# Substitutions in a minibinder against a GIY-YIG domain protein

The target is a GIY-YIG domain-containing protein from an Acidobacteriota bacterium, and the sequence used may be just one of its domains.

Target sequence: MLNEIKSHNYTWSRSWIKFKAPNAEGVYSILDKEGKVIHIGKGNIRQRLLNHWNRENFTDEAIWDHGPAAFCFELTDRPADREAELIRELKPICRPPSHSKFPKFW

Starting binder sequence: NDEESPATSEEIRDFERRANPLARLAEKHGFYGLLPLVFALIEAFKESKTKKERKRLRDLLADAGEEFMERLAARQ

Predicted complex (target, then binder):
């Protein structure tokens, strides 16, 4: 499957997310202005990206600290498997380390 | 409500009348990510097929205006 996660970037903007992010299940990425992958996630693409924009989770401060400039997405009927593939391949800056036994203080 | 009807010339002109000043302000202030958004909304409105789609696009244009004003204020 074509890796759309890096092939068609939209500006990191609330309005662009509302306009173009699908209200559908899939995977998505957030990138900095140099095209480095900050974060990869899964779920309802529009809702998840808006949640990150609105800093709905404590870990979103780390995303914002890395200077998000763009987002991409990919529809999939296997979001968990696809997310894991992309995290392994692209090694996002802000990934939880496989949810290991580290303390969670974010 | 979902019945297909193309946008009328009057509706397109009204949309452009609201959108074009936002595009000019985005260009003037160098908001290059928002400038293409305004043009994309205009094109989507011209190609729209339902009244519901046009209502959504009008709402998105208003949201874009709010985001622009927030970014402009943040430069202060």
């Amino acid at each position: 499957m074509l890796n759309e996660i890096k092939s068609h970037n939209y500006t990191w903007s609330r309005s662009w997310i509302k306009f173009k992010a699908p209200n559908a299940e899939g995977v998505y990425s957030i990138l900095d202005k140099e095209g480095k992958v900050i974060h990869i996630g899964k779920g309802n693409i529009r809702q998840r990206l808006l949640n990150h924009w609105n800093r709905e989770n404590f870990t979103d401060e780390a995303i914002w600290d890395h200077g998000p400039a763009a987002f991409c997405f990919e529809l999939t009927d296997r979001p968990a498997d696809r997310e894991a593939e992309l995290i392994r391949e692209l090694k996002p800056i802000c990934r939880p380390p496989s949810h290991s036994k580290f303390p969670k203080f974010w | 409500n979902d019945e297909e009807s193309p946008a009328t010339s009057e509706e397109i002109r009204d949309f452009e009348r609201r959108a074009n000043p936002l595009a000019r302000l985005a260009e003037k202030h160098g908001f290059y990510g928002l400038l293409p958004l305004v043009f994309a909304l205009i094109e989507a409105f011209k190609e729209s097929k339902t009244k519901k789609e046009r209502k959504r696009l009008r709402d998105l244009l208003a949201d874009a205006g709010e985001e622009f004003m927030e970014r402009l204020a943040a430069r202060q």

The site on the target is mostly helical, comprising Arg14, Ser15, Trp16, Lys18, Phe19, Arg46 and Trp53, with Thr11 and Ser13 in loop positions. The 76-residue minibinder faces it with helices 2 and 3.

Nothing here is measured in a lab: both the structures and the effects of substitutions are computed. Each trial is made from, and compared with, the best design so far, called the template.

## Trial 1: L60Q and A64G

Q: Do L60Q and A64G, both in helix 3, favour or disfavour predicted binding?

A: They strongly disfavour it. In the template, Leu60 rests against the target's Lys18 and Phe19, while Ala64 grazes target Ser15. The variant cannot be placed on the target with confidence. Glutamine may spoil a nonpolar contact and glycine may weaken the helix, but this trial cannot separate the two.

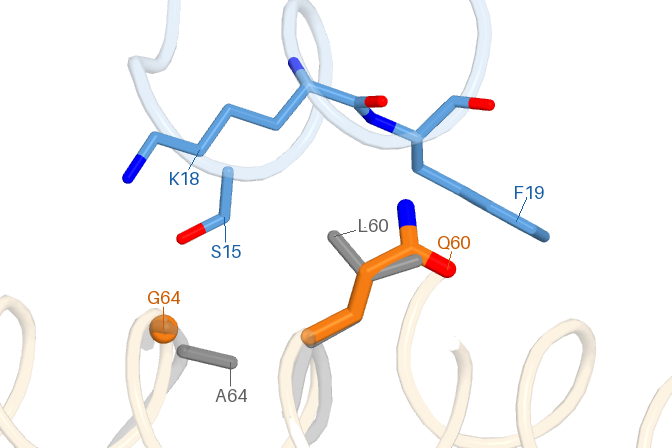
L60Q and A64G overlaid on the template's pose, with old side chains gray, new ones orange, and target Ser15, Lys18 and Phe19 blue. Throughout, dashed lines are the polar contacts of just the one model drawn; the text follows the consensus of the predictions, so the two can differ.

## Trial 2: L60E

Q: Is predicted binding preserved, improved or reduced following L60E alone?

A: Greatly reduced, and no reliable pose emerges. Glutamate might seem a partner for the target's Lys18, but the leucine it replaces also covers target Phe19. Burying a charge against that ring probably costs more than a salt bridge could repay.

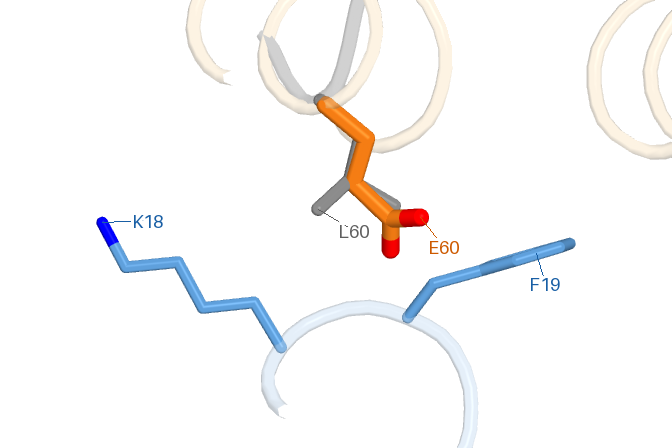
L60E overlaid on the template's pose, beside target Lys18 and Phe19.

## Trial 3: D63P

Q: True or false: compared with the template, D63P in helix 3 changes predicted binding very little.

A: False; predicted binding deteriorates sharply. The binder's Asp63 forms a salt bridge with target Lys18, whereas the variant has no dependable placement. Proline removes the charge and lacks the backbone NH that a helix uses for hydrogen bonding, so either loss could be responsible.

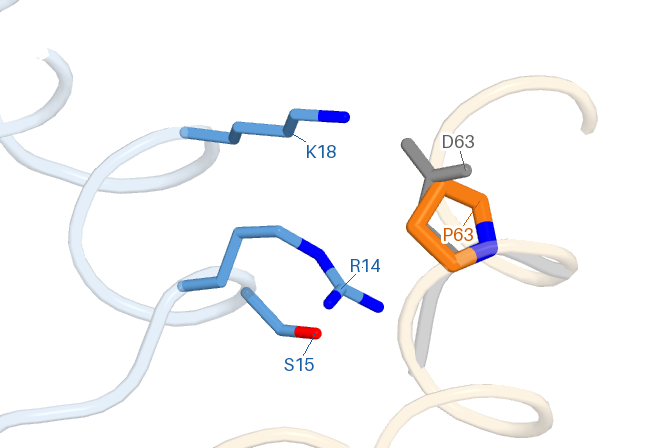
D63P overlaid on the template's pose, near target Arg14, Ser15 and Lys18.

## Trial 4: E67Y and E70S

Q: Would you expect E67Y with E70S, in helix 3, to help this binder engage the target?

A: No, they are predicted to hinder engagement severely. The binder's Glu67 hydrogen-bonds to the target's Ser13 and Ser15 and to the backbone of its Arg14 and Ser15. Binder Glu70 makes a salt bridge with that same arginine. With both acids gone, the pose is uncertain. Tyrosine probably cannot reproduce the network, and serine is short and uncharged.

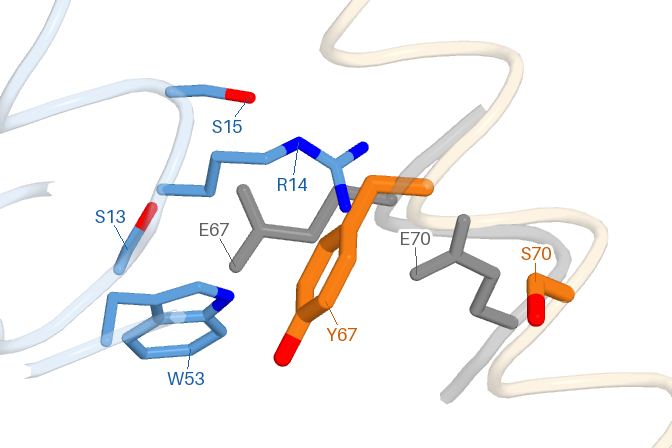
E67Y and E70S overlaid on the template's pose, with target Ser13, Arg14, Ser15 and Trp53.

## Trial 5: G33D and R56E

Q: With G33D in helix 2 and R56E in helix 3, is binding tightened or loosened?

A: Much loosened, according to the prediction. Binder Asp33 keeps the glycine's backbone hydrogen bond to target Trp16 and adds contact with target Thr11. Binder Glu56, however, loses the arginine's hydrogen bond to the backbone of target Lys18. Further along, binder Glu67 loses its bonds to the target's Ser13 and Arg14 backbone.

Reversing the charge at position 56 looks attractive because target Arg46 is nearby, yet the glutamate finds no lasting partner. Either substitution may be unsettling the interface.

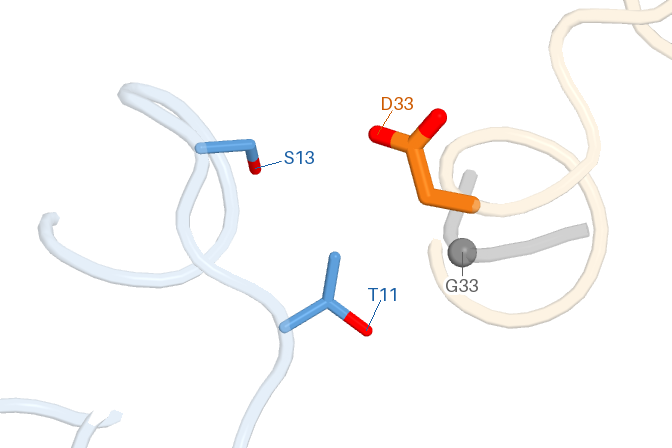
G33D, with target Thr11 and Ser13.

## Trial 6: D63N and E67F

Q: Do D63N and E67F cost us anything in binding?

A: Yes, much of the predicted binding is lost, along with any trustworthy pose. Asparagine cannot keep Asp63's salt bridge from helix 3 to target Lys18, and a phenyl ring cannot take over the hydrogen bonds to target Ser13 and Ser15. Both are plausible causes.

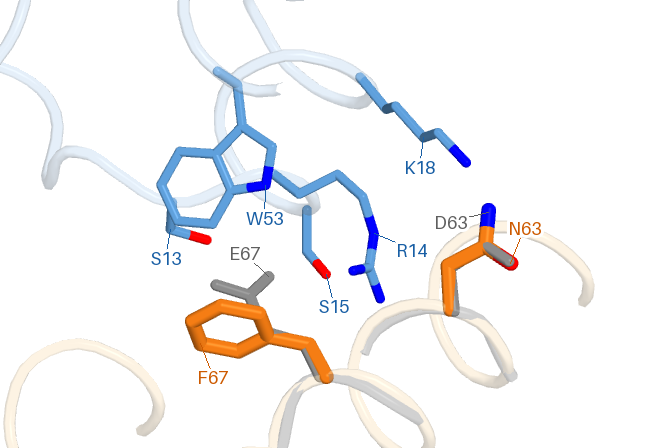
E67F and D63N overlaid on the template's pose, with target Ser13, Arg14, Ser15, Lys18 and Trp53.

## Trial 7: A64S

Q: Comment on whether A64S in helix 3 favours or disfavours predicted binding.

A: It does neither, and the template stays. Serine, like alanine, only brushes the target's Ser15. There seems to be room for a hydroxyl, but no evident reward for it.

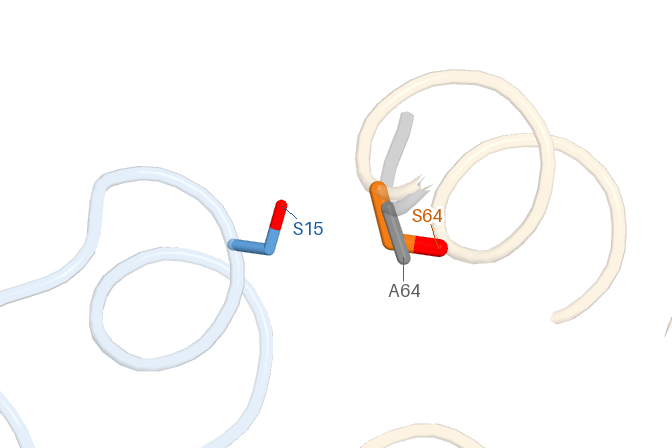
A64S, beside target Ser15.

## Trial 8: A44K and E67H

Q: Is predicted binding preserved, improved or reduced following A44K and E67H?

A: Heavily reduced. In the template, Ala44 of helix 2 sits against target Phe19, and Glu67 of helix 3 bonds to the target's Ser13–Ser15 stretch. No convincing complex is modelled for the variant. Lysine may be too long and polar beside the ring, and histidine may be a poor stand-in for a carboxylate.

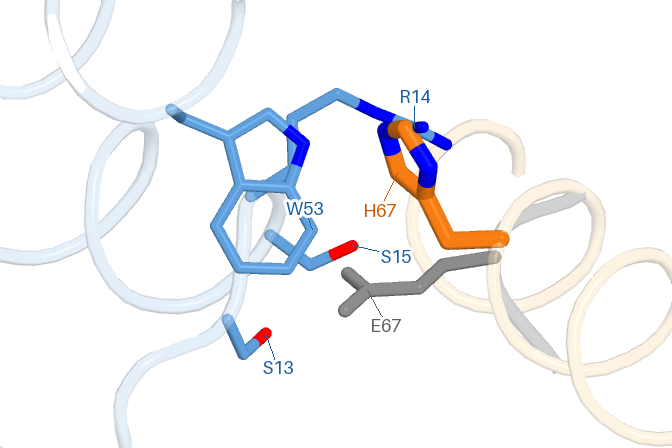
E67H overlaid on the template's pose, with target Ser13, Arg14, Ser15 and Trp53.

## Trial 9: P36E and M69E

Q: True or false: P36E in helix 2 with M69E in helix 3 changes predicted binding very little.

A: False; predicted binding improves, and both substitutions enter the template. Binder Pro36 hardly reaches the target's Trp16, while Glu36 lies against it. Position 69 has no persistent target contact as either residue. The longer side chain at 36 may offer the ring more surface, and removing proline may help the helix, but neither substitution is tested alone.

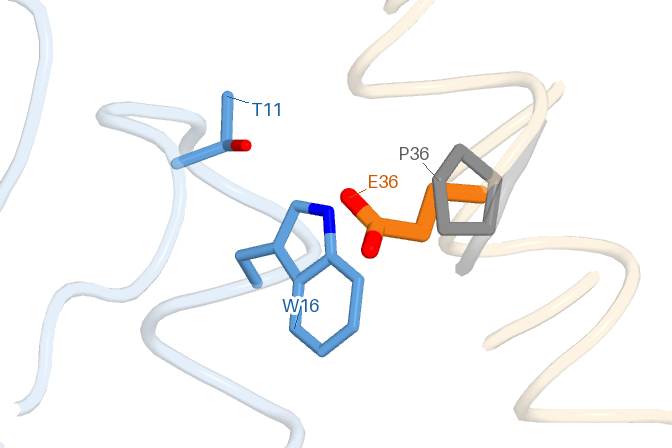
P36E, with target Thr11 and Trp16.

## Trial 10: L60I

Q: Would you expect L60I to help this binder engage the target?

A: Yes, it is predicted to help, and it is carried forward. Isoleucine keeps leucine's contacts with the target's Lys18 and Phe19. Elsewhere in helix 3, binder Leu57 now meets target Phe19, and binder Asp63 presses against target Arg14. Unlike the glutamine and glutamate tried here, isoleucine remains hydrophobic, and its different branching may let the helix settle more snugly.

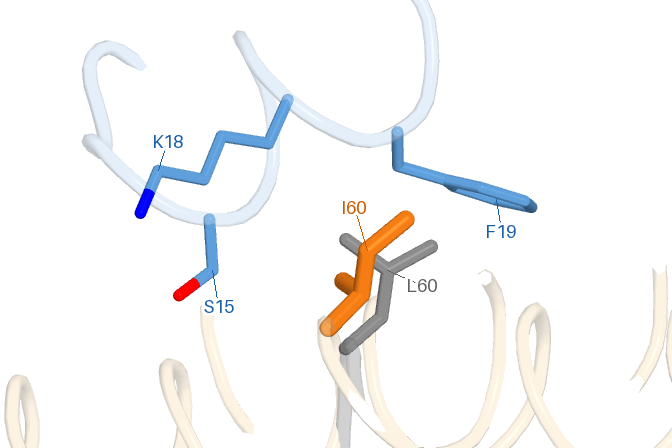
L60I, with target Ser15, Lys18 and Phe19.

## Trial 11: K52R

Q: With K52R in helix 3, is modelled binding tightened or loosened?

A: Seemingly neither, so the template keeps Lys52. Neither side chain holds a contact with the target, and the positive charge is conserved.

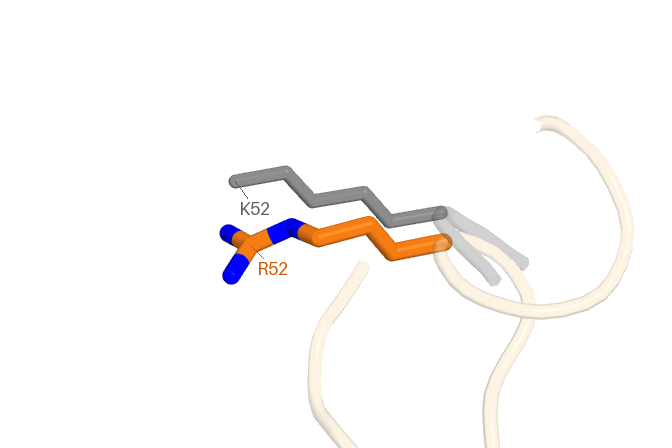
K52R, with no target residue close enough to draw.

## Trial 12: L37E

Q: Does L37E in helix 2 cost us anything in binding?

A: Yes, the predicted loss is large. Binder Leu37 nestles against the target's Ser15, Trp16 and Phe19. Glu37 still touches the first two and hydrogen-bonds to Ser15 and the Trp16 backbone, but gives up Phe19. Although binder Glu36 regains contact with target Trp16, the binder's Asp63 and Ala64 lose hydrogen bonds to the target's Arg14–Ser15 segment.

The new polar bonds apparently cannot compensate for lost hydrophobic contact and a disturbed helix 3.

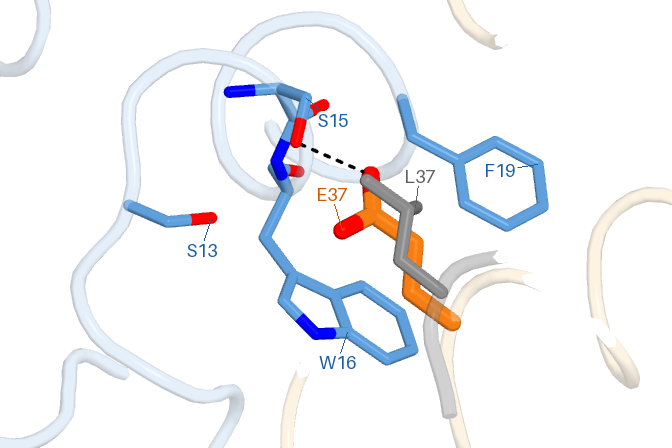
L37E, with target Ser13, Ser15, Trp16 and Phe19.

## Trial 13: R18V

Q: Comment on whether the binder substitution R18V favours or disfavours predicted binding.

A: It does neither, and it is not kept. This position lies in helix 1, where neither arginine nor valine engages the target. That probably explains why so large a chemical change matters so little.

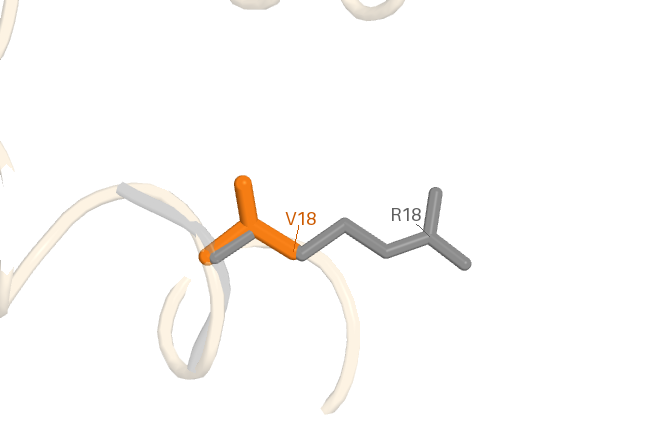
R18V in the binder, with no target residue near enough to show.

## Trial 14: I60A and E70Q

Q: Is predicted binding preserved, improved or reduced following I60A and E70Q in helix 3?

A: Sharply reduced, with the variant's placement left in doubt. Alanine is probably too small to replace isoleucine against the target's Lys18 and Phe19, and neutral glutamine cannot form the salt bridge to target Arg14. The share due to each is unknown.

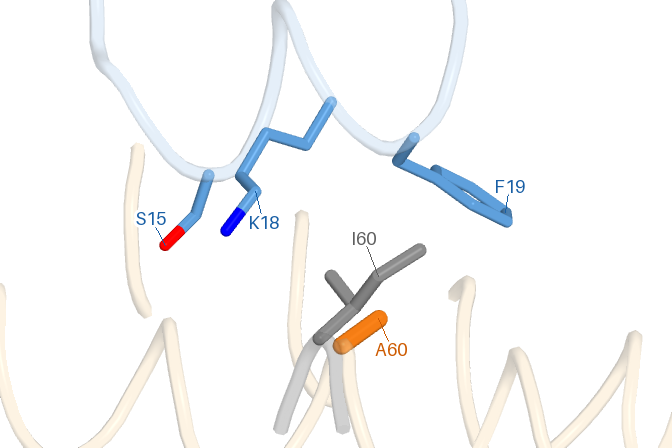
I60A, with target Ser15, Lys18 and Phe19.

## Trial 15: H29E and K49R

Q: True or false: H29E in helix 1 with K49R in a loop changes predicted binding very little.

A: True, and the template is unchanged. Neither position makes a sustained target contact before or after, so the added negative charge seems to have no partner on the target.

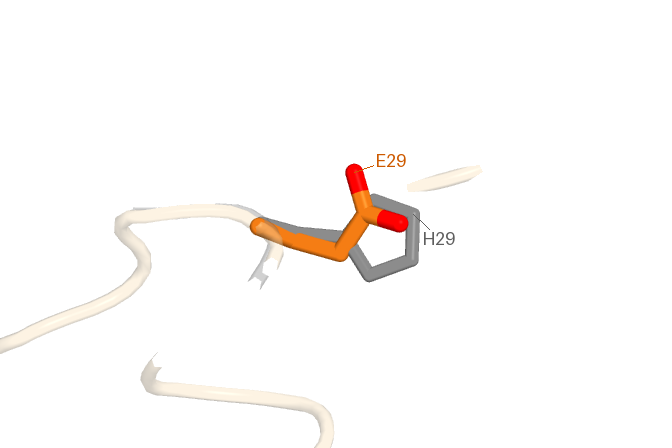
H29E, with no target residue within drawing range.

## Trial 16: L37N and E70A

Q: Would you expect L37N with E70A to help this binder engage the target?

A: No, they are expected to hinder it greatly, and no pose is well supported. Polar asparagine in helix 2 probably suits the target's Trp16 and Phe19 less well than leucine, while alanine in helix 3 removes the charge paired with target Arg14. Either or both may matter.

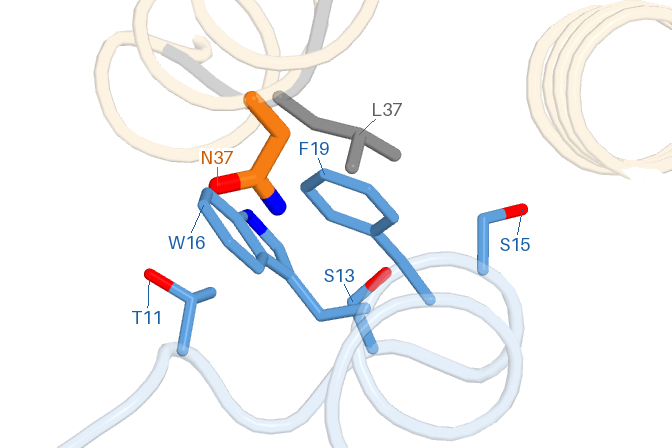
L37N overlaid on the template's pose, with target Thr11, Ser13, Ser15, Trp16 and Phe19.

## Trial 17: D63Q and E70M

Q: With D63Q and E70M in helix 3, is binding tightened or loosened?

A: Greatly loosened, by the look of the prediction. In this template, Asp63 forms salt bridges with the target's Arg14 and Lys18, plus hydrogen bonds with its Arg14 and Ser15. Binder Gln63 merely leans on that arginine, and Met70 offers no stable contact in place of Glu70's salt bridge to it. The joint loss of negative charge is the likely cause.

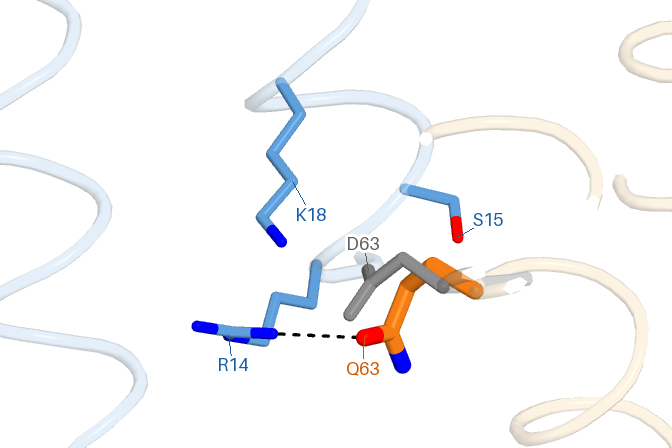
D63Q, with target Arg14, Ser15 and Lys18.

## Trial 18: E4I

Q: Does E4I cost us anything in binding?

A: No appreciable cost; predicted binding holds, though the substitution is not adopted. The position lies in a loop near the binder's N terminus and has no consistent target contact as glutamate or isoleucine.

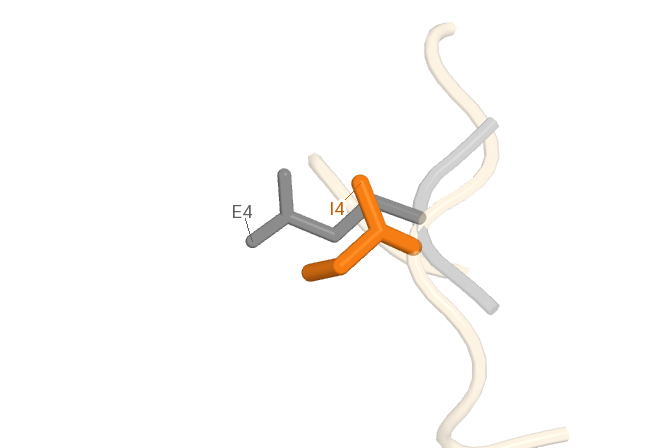
E4I, with no target residue close enough to appear.

## The resulting design

The best design is the template from trial 10, carrying P36E, M69E and L60I. It is predicted to bind better than the start, and its interface is modelled with confidence.

Final sequence: NDEESPATSEEIRDFERRANPLARLAEKHGFYGLLELVFALIEAFKESKTKKERKRLRDILADAGEEFEERLAARQ

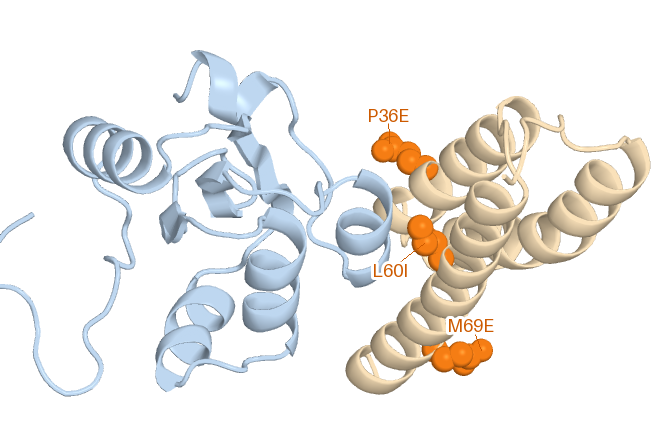
The final complex, with the target pale blue, the binder pale orange and side chains that differ from the start as orange spheres.

## What this target wants from a binder

The predictions favour a hydrophobic surround for the target's Phe19, built from binder Leu37, Ala40, Leu41, Ala44, Leu57 and Ile60. Isoleucine does better than leucine at 60, while glutamate alone at either 37 or 60 is strongly disfavoured.

They also favour acids along helix 3: binder Asp63 facing target Arg14 and Lys18, binder Glu67 bonding to the target's Ser13–Ser15 stretch, and binder Glu70 pairing with target Arg14. Every variant that replaces one fares far worse, although the evidence comes from paired substitutions and a proline.

The binder's Gly33 and Arg56 add backbone-mediated hydrogen bonds, and making both acidic is disfavoured. Its Glu36 and Glu69 are favoured as a pair, though neither is a steady contact in the final complex. Alanine or serine serves at 64, and the substitutions tried at binder positions 4, 18, 29, 49 and 52 make little difference.

Above all, the predictions argue against charged or polar side chains in the surround of target Phe19, proline in the contacting stretch of helix 3, and removal of the acids facing the target's Arg14, Ser15 and Lys18.